A nanobody against the regulatory protein RecX, swap by swap

What does the binder cover on its target? The target is the regulatory protein RecX from a Gammaproteobacteria bacterium, and the surface in question is a patch of helices with a connecting loop at its edge. Much of it is greasy, built from leucine, alanine, valine and phenylalanine, but charged arginines and glutamates are scattered through and around it. A binder here has to satisfy both characters.

What is the binder? It is a nanobody, a single antibody domain that reaches its target mainly through three loops, CDR1, CDR2 and CDR3. Residues are numbered sequentially along each chain.

Target sequence: MNVTVATEDGGADDGQAAFGAAVRLLALREHTRLELQRKLVARGWRNPTLNATLDRLEGEGLLSDYRFAGLLLAQRVRRGYGPLKVRAELAQRGVDAQVVERIFDESDVDWPVCLRDTAARRFGADEGAIDHRERVRRGRQLTQRGFPVSLVRAYLDALARA
Starting binder sequence: QVQLQESGGGLVQAGGSLRLSCAASGYIFGRLIMGWYRQAPGKEREFVAAITSSGYTGYADSVKGRFTISRDNAKNTVYLQMNSLKPEDTAVYYCAARDPDGFEPDYWGQGTQVTVSS

The predicted pose of the binder on its target:
């Protein structure tokens, strides 16, 4: 009893291949659902196989936007990025706003400390007064890293009082 | 902490077979996504195969149908069966592990040389 593969029932063979492609990507790093969806679409996968694959990965615990958001936040803090950068990256990668707010609400990150640590690594230990040009330069770099203007101003003002 | 040690590399003729082993030590082997990567001289390290804690596998296109990854949780060991070897498979093969709670692979072995002669 042989059934030809020419039938239009592609779910089983498509699903196994799509799952294999996704495992390859997840072995390299964490992904959001949207990010993985985009990569599988680029490789030719379509619904219903696409959604079934993503749902199965979530059910297996191999895919989680909540976990991704927590990991990204931690990594960006270690690399000296501010909260605006993290929010922008999570939105770009398709993490729902509710998940983003949950992660920030649950976070214990002290952003002023993160900013000061970042500044120390990038500009060195503070010795004496800095001129207006250096103040502008530091402000621009810290803002580009995603620190809110209010925190950057507070840091720069504290340097002046020291 | 997880430590990975590869074995089973060597010299083999084209068309031949070789089986790599990766012994893992540490307390959470059953949660790791285990993988094999390779690096040829002058090239970037590339993905070869991965296996999840649940046993699902993924392969690079260049090795599909020729290589098979498997795991033995009782022995904390991951295997890479390499069949129909080609000279372009010549590389240092690395075992790597990613905790599902980690962003990137956190654990790497020292590597084992595979040389495929024509």

How far can the answers be trusted? Structures and outcomes alike are computed, and nobody has tested them at the bench. The starting design has no dependable modelled position on the target. It serves as the first "current lead", meaning the best design so far, and each variant is compared with the lead of its moment.

Should I expect F103->N to leave binding to the target intact, or change it? Change it, for the worse, by prediction. F103 sits in the binder's CDR3, and the swap trades a large aromatic ring for a small polar side chain. Neither version is placed reliably on the target, so the contacts cannot explain the drop. The starting design remains the current lead.

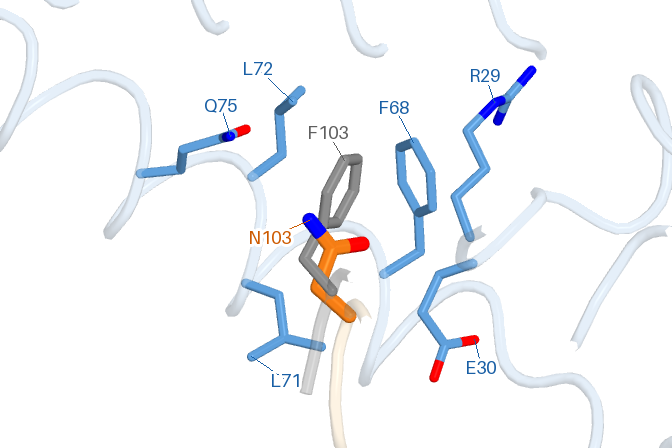
Close-up of F103->N, with the old side chain in gray, the new one in orange and the target's residues, including E30, F68 and L71, in blue. Dashes in these pictures mark polar contacts in a single prediction; some don't hold up in repeat predictions, and the text doesn't count them.

Suppose someone swapped in T57->E + R98->D. Would that be an upgrade for binding? No, a predicted downgrade. T57 is in the binder's CDR2 and R98 in its CDR3. One swap adds a negative charge, and the other turns a positive charge negative. With no trustworthy placement before or after, the model gives no contact-based reason, and the two effects cannot be separated. The current lead stays.

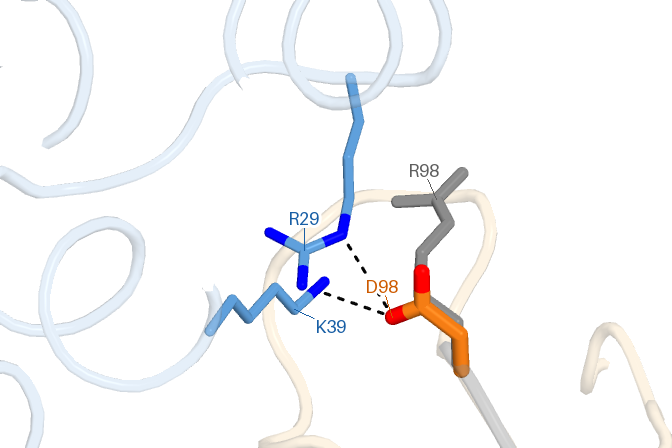
Close-up of R98->D, with the old binder laid onto the new pose and the target's R29 and K39 drawn.

We would like to know, if possible, whether the G58->Q + R98->Y + P100->E variant should be considered a downgrade from the current lead. Yes, a downgrade, as modelled. The binder's CDR2 gains a bulkier polar side chain at 58, while its CDR3 loses a positive charge at 98 and gains a negative one at 100. None of these residues has a reliable partner on the target in either version, so the cause stays open. The lead is unchanged.

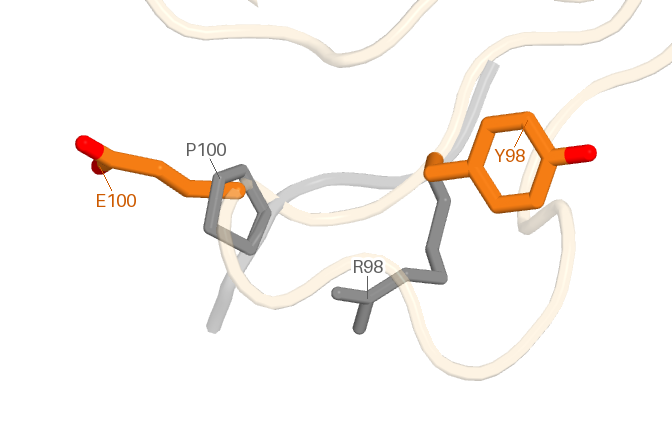
Close-up of R98->Y and P100->E, with the old binder laid onto the new pose and no target residue close enough to be drawn.

Should I expect R98->G + G102->S to leave binding to the target intact, or change it? Change it, for the worse, the prediction says. Both positions are in the binder's CDR3. The first swap removes a long charged side chain altogether, and the second adds a small polar one. Again the modelled placement is too uncertain to name contacts or divide the blame. The starting design is still the lead.

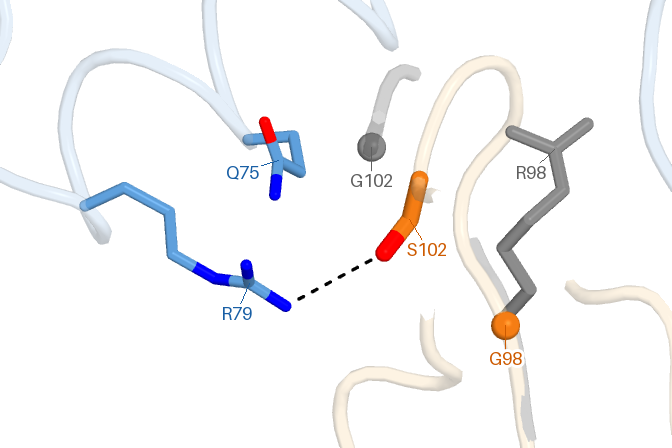
Close-up of R98->G and G102->S, with the old binder laid onto the new pose and the target's Q75 and R79 drawn.

Suppose someone swapped in Y56->L. Would that be an upgrade for binding? Yes, a predicted upgrade. Position 56 is in the binder's CDR2. The tyrosine had no dependable contact, whereas the leucine now rests against the target's F19. A purely greasy side chain probably suits that aromatic neighbor. This variant becomes the current lead, and its position on the target can be read with more confidence.

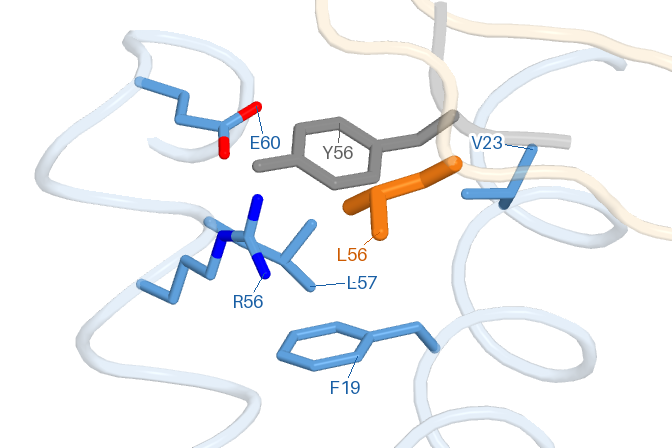
Close-up of Y56->L, with the target's F19, V23, R56, L57 and E60 drawn.

We would like to know, if possible, whether the T57->S + R98->S + D101->N variant should be considered a downgrade from the current lead. Yes, and a large one by prediction. In the lead, the binder's R98 hydrogen-bonds to the backbone of the target's L26, lies against R29 and forms a salt bridge with E30, although it also sits near the like-charged R67. T57 only grazes F19, G20 and V23, and D101 only grazes R67 and L71. The variant loses its reliable placement. Serine's lack of charge at 98 may contribute, but the three swaps came together. The lead holds.

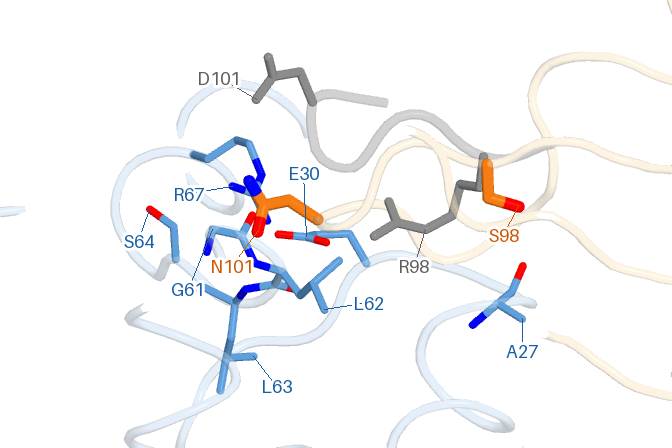
Close-up of R98->S and D101->N, with the variant laid onto the earlier design's pose and target residues including E30, L62 and R67 drawn.

Should I expect F103->N, now made on the new lead, to leave binding to the target intact, or change it? Change it, for the worse, as computed. Here the binder's F103 has visible work: it nestles against the target's E30, F68 and L71, and its backbone hydrogen-bonds with the backbone of E30. With asparagine, no dependable placement remains. A small polar side chain is likely a poor substitute for an aromatic ring on this greasy patch. The current lead stays.

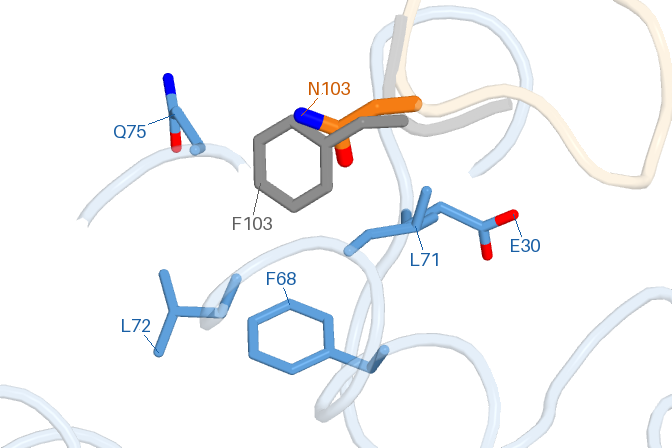
Close-up of F103->N, with the target's E30, F68, L71, L72 and Q75 drawn.

Suppose someone swapped in I33->L + S54->T + L56->E. Would that be an upgrade for binding? No, a steep downgrade in the prediction. In the lead, the binder's I33, in CDR1, rests on the target's L26, A27 and L62. In CDR2, S54 hydrogen-bonds to E60 and L56 touches F19. All three contacts lose their reliable placement. A charged glutamate is probably unwelcome beside F19, though no single swap can be held responsible. The lead is kept.

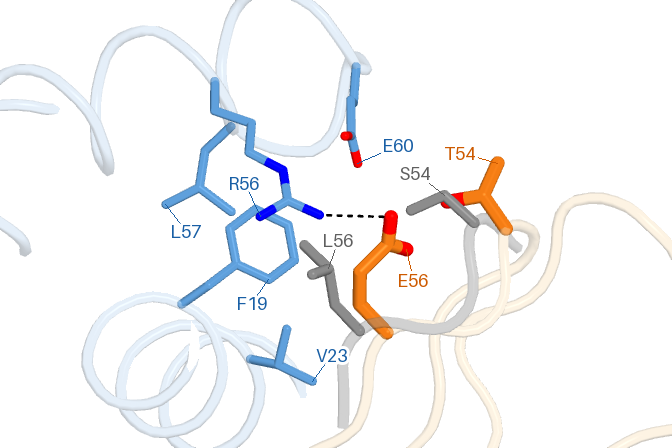
Close-up of S54->T and L56->E, with the target's F19, V23, R56, L57 and E60 drawn.

We would like to know, if possible, whether the R98->Y variant should be considered a downgrade from the current lead. Yes, by a wide margin, according to the model. This swap stands alone, so the loss belongs to position 98 in the binder's CDR3. The arginine's hydrogen bond to the backbone of the target's L26, its contact with R29 and its salt bridge with E30 all give way to an uncertain placement. Tyrosine carries no positive charge to pair with E30, which may be why. The lead does not change.

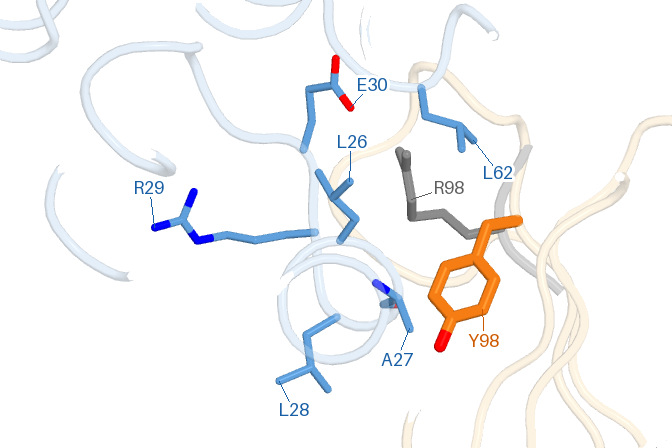
Close-up of R98->Y, with the variant laid onto the earlier design's pose and target residues including L26, R29 and E30 drawn.

Should I expect D99->I to leave binding to the target intact, or change it? Change it, for the better, by prediction. Position 99, in the binder's CDR3, makes no lasting contact with the target as aspartate or as isoleucine. The one recorded change nearby is a loss: the backbone of the binder's P100 no longer hydrogen-bonds to the target's R67. The contacts therefore do not explain the gain. The variant becomes the current lead.

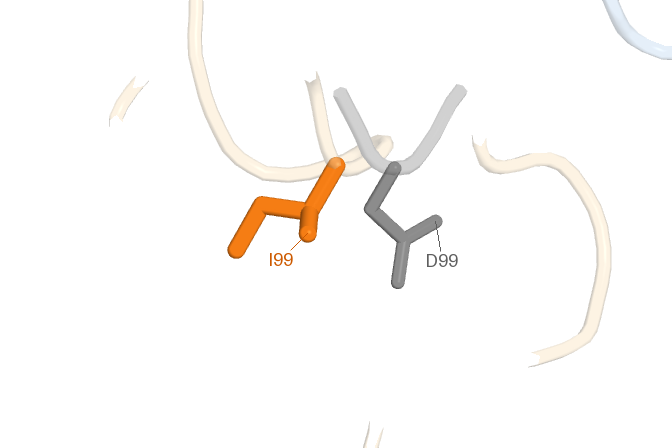
Close-up of D99->I, with no target residue close enough to be drawn.

Suppose someone swapped in S54->R + P100->I + D106->P. Would that be an upgrade for binding? Yes, a predicted upgrade. In CDR2, the binder's S54 gave up a hydrogen bond to the target's E60, and R54 lies against that residue instead. In CDR3, I100 settles on L62, where P100 had only brushed R67 and L71, and P106 gains contact with L28. R98 also reaches L28 and moves away from R67, while F103 loses its backbone hydrogen bond with E30. The added greasy contacts plausibly help, but the credit cannot be divided. This is the new lead.

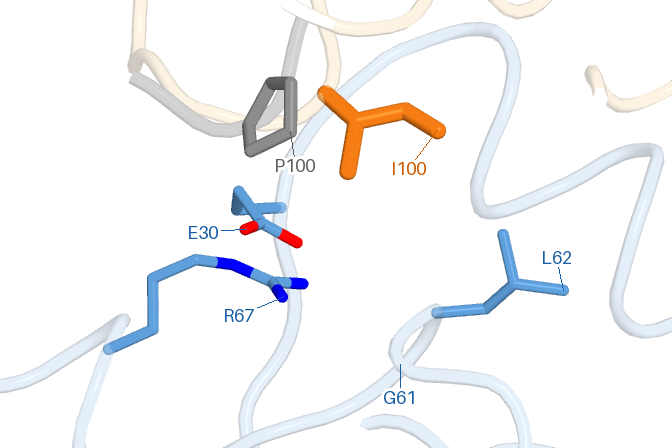
Close-up of P100->I, with the target's E30, G61, L62 and R67 drawn.

We would like to know, if possible, whether the G58->K + R98->S + G102->R variant should be considered a downgrade from the current lead. Yes, a severe one in the model. The binder's R98 was bonded to the backbone of the target's L26, paired with E30, and in contact with A27, L28 and R29. G58 just touched G20 and V23, and G102 just touched E30 and L71. None of this survives in a dependable placement. Serine cannot supply the charge that pairs with E30, a likely part of the loss, but two other swaps came with it. The lead stands.

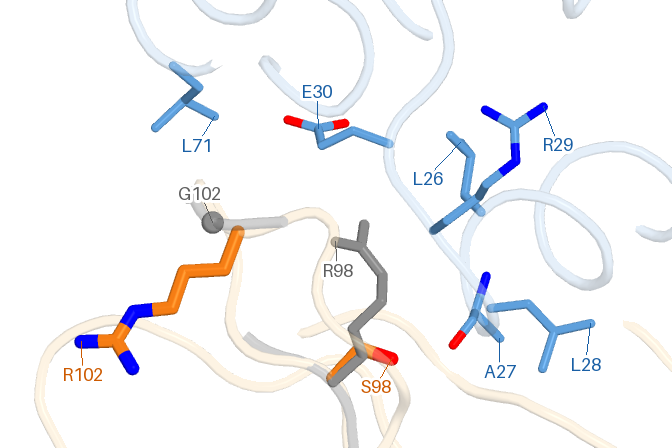
Close-up of R98->S and G102->R, with the variant laid onto the earlier design's pose and target residues including L26, E30 and L71 drawn.

Should I expect G58->N + I100->P + D101->Q to leave binding to the target intact, or change it? Change it, much for the worse, as predicted. In the lead, the binder's I100 rests on the target's L62, D101 forms a salt bridge with R67, and G58 lightly touches G20 and V23. The variant has no reliable placement. Proline offers less greasy surface than isoleucine for L62, which may matter, but the swaps are not separated. The current lead carries on.

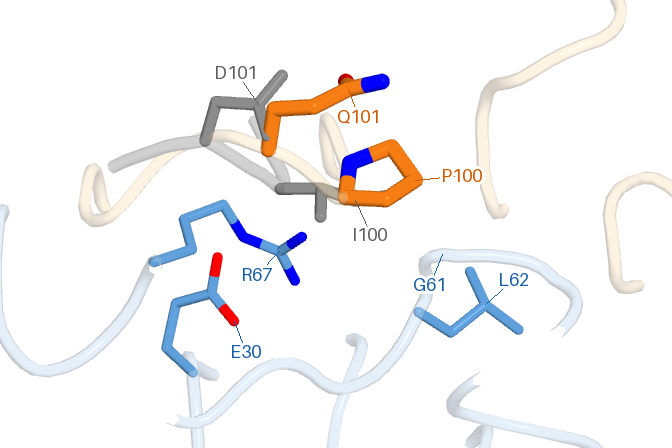
Close-up of I100->P and D101->Q, with the target's E30, G61, L62 and R67 drawn.

Suppose someone swapped in R54->H + T57->S + R98->S. Would that be an upgrade for binding? No, a large downgrade by prediction. The binder gives up R54 against the target's E60, T57's light touch on F19, G20 and V23, and all of R98's contacts, including the salt bridge with E30. No trustworthy placement replaces them. Losing the positive charge at 98 is again a plausible contributor, not a proven sole cause. The lead is retained.

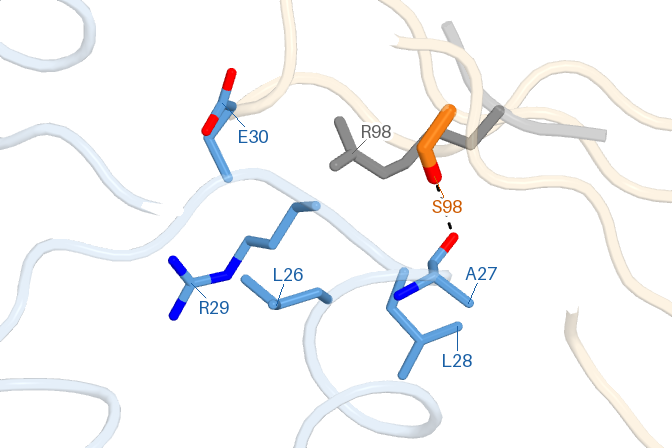
Close-up of R98->S, with the target's L26, A27, L28, R29 and E30 drawn.

We would like to know, if possible, whether the G102->A variant should be considered a downgrade from the current lead. No, the model expects an essentially lateral move. The binder's CDR3 gains only a methyl group at 102, and alanine makes the same faint contact with the target's E30 and L71 that glycine did. So small an addition probably changes little here. The current lead is not replaced.

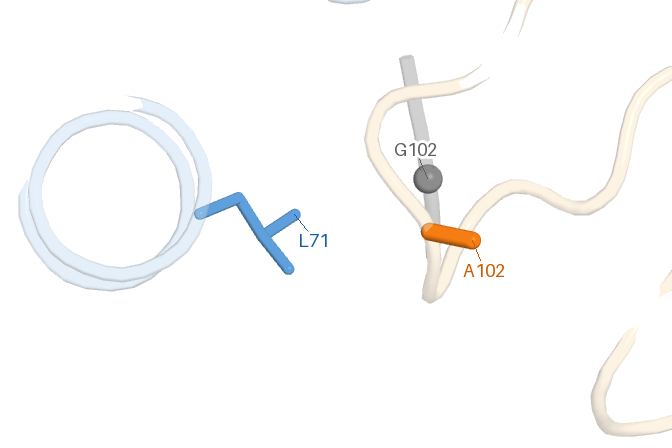
Close-up of G102->A, with the target's L71 drawn.

Should I expect R31->K + G58->K + G102->E to leave binding to the target intact, or change it? Change it, and far for the worse, in the prediction. In CDR1, the binder's R31 had hydrogen-bonded to the backbone of the target's G61, near the like-charged R67; K31 has no steady contact. K58 now lies on G20, while E102 keeps only a light touch on L71. Two salt bridges appear, from the binder's R54 to E60 and from its E104 to the target's R78, yet they do not rescue the variant. The lost R31 bond may matter, but the contacts do not settle it. The lead stays put.

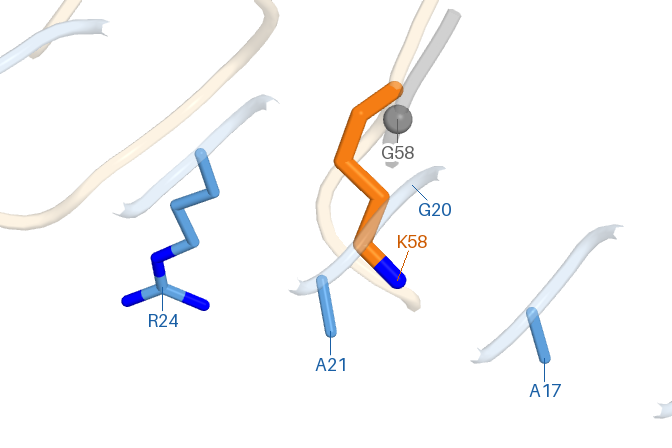
Close-up of G58->K, with the target's A17, G20, A21 and R24 drawn.

Suppose someone swapped in D101->G + G102->A. Would that be an upgrade for binding? Yes, a predicted upgrade. The binder's D101 gives up its salt bridge with the target's R67, and the backbone of G101 hydrogen-bonds to E30 instead. A102 touches E30 and L71 as faintly as before. R31 is no longer close to R67, and Y37, in the framework, loses contact with L28. Since G102->A alone was nearly neutral on this same lead, the gain probably depends on D101->G, by itself or in combination. This variant takes over as the current lead.

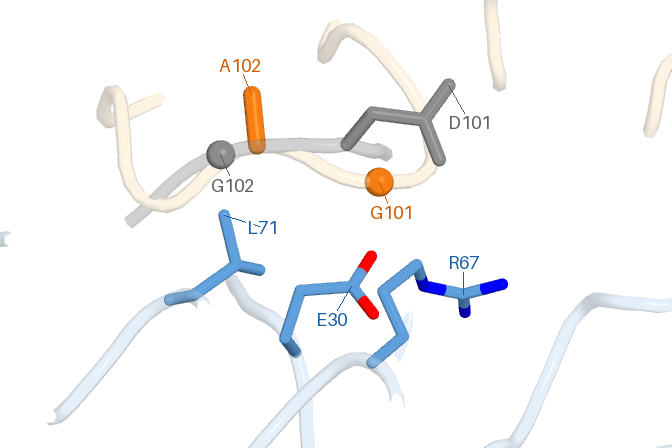
Close-up of D101->G and G102->A, with the target's E30, R67 and L71 drawn.

We would like to know, if possible, whether the R54->T + L56->Y + R98->Y variant should be considered a downgrade from the current lead. Yes, a big one, as computed. The binder does gain contacts: T54 hydrogen-bonds to the target's E60, Y56 reaches F19 and E60 and hydrogen-bonds to R56, and Y37 touches L28 again. Y98 lies on A27, L28, R29 and E30 and hydrogen-bonds to E30 and its backbone. Missing are R98's salt bridge with E30 and its bond to the backbone of L26. That lost charge pairing is a reasonable suspect, though the swaps came together. The lead is unchanged.

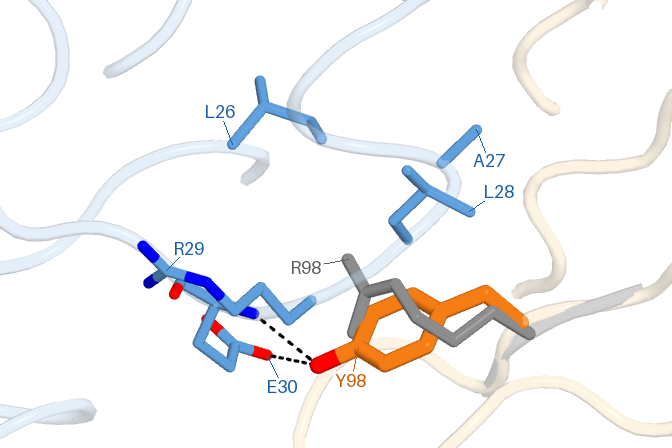
Close-up of R98->Y, with the target's L26, A27, L28, R29 and E30 drawn.

Which design finishes ahead? It is the D101->G + G102->A variant, which also carries Y56->L, D99->I, S54->R, P100->I and D106->P. It is predicted to be far better than the starting design, with a confidently modelled interface.

Final binder sequence: QVQLQESGGGLVQAGGSLRLSCAASGYIFGRLIMGWYRQAPGKEREFVAAITSRGLTGYADSVKGRFTISRDNAKNTVYLQMNSLKPEDTAVYYCAARIIGAFEPPYWGQGTQVTVSS

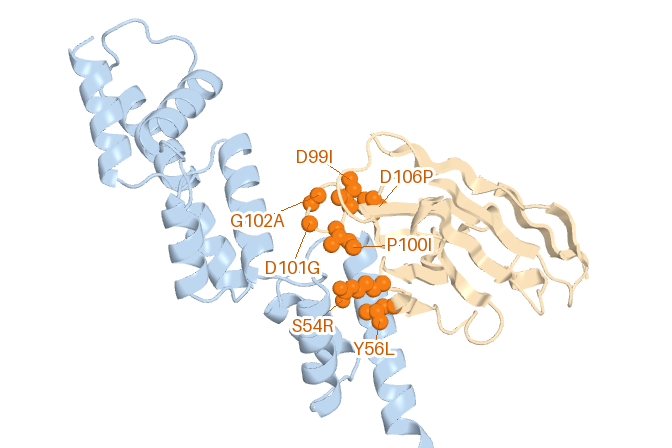
The whole final complex, with the target in pale blue, the binder in pale orange and the side chains that differ from the start as orange spheres.

What does this target want from a binder? The predictions favor an arginine at binder position 98 above all: it pairs with the target's E30 and bonds to the backbone of L26, and every variant that replaced it fared worse, including tyrosine on its own. They also favor an aromatic ring at 103, where phenylalanine lies against E30, F68, L71, L72 and Q75, and where asparagine alone lost ground twice.

Where does greasy character help? Leucine at 56 improved on tyrosine when tested alone. Isoleucine at 100, against L62, and proline at 106, against L28, arrived in a favorable group, so their separate shares are unknown. I33 on L26 and A27 looks worth keeping, though its only replacement was tested alongside others. Isoleucine at 99 helped alone, for reasons the contacts do not show.

What about the remaining positions? Arginine at 54 suits the acidic E60, with its own contribution unproven. Glycine at 101 is favored in company with alanine at 102, which is itself nearly neutral. What to avoid, on these predictions, is removing the charge at 98 or putting a small polar residue at 103. Larger or charged side chains at 58 and 102, and a glutamate at 56, appeared only in losing combinations, so caution there is sensible but not settled.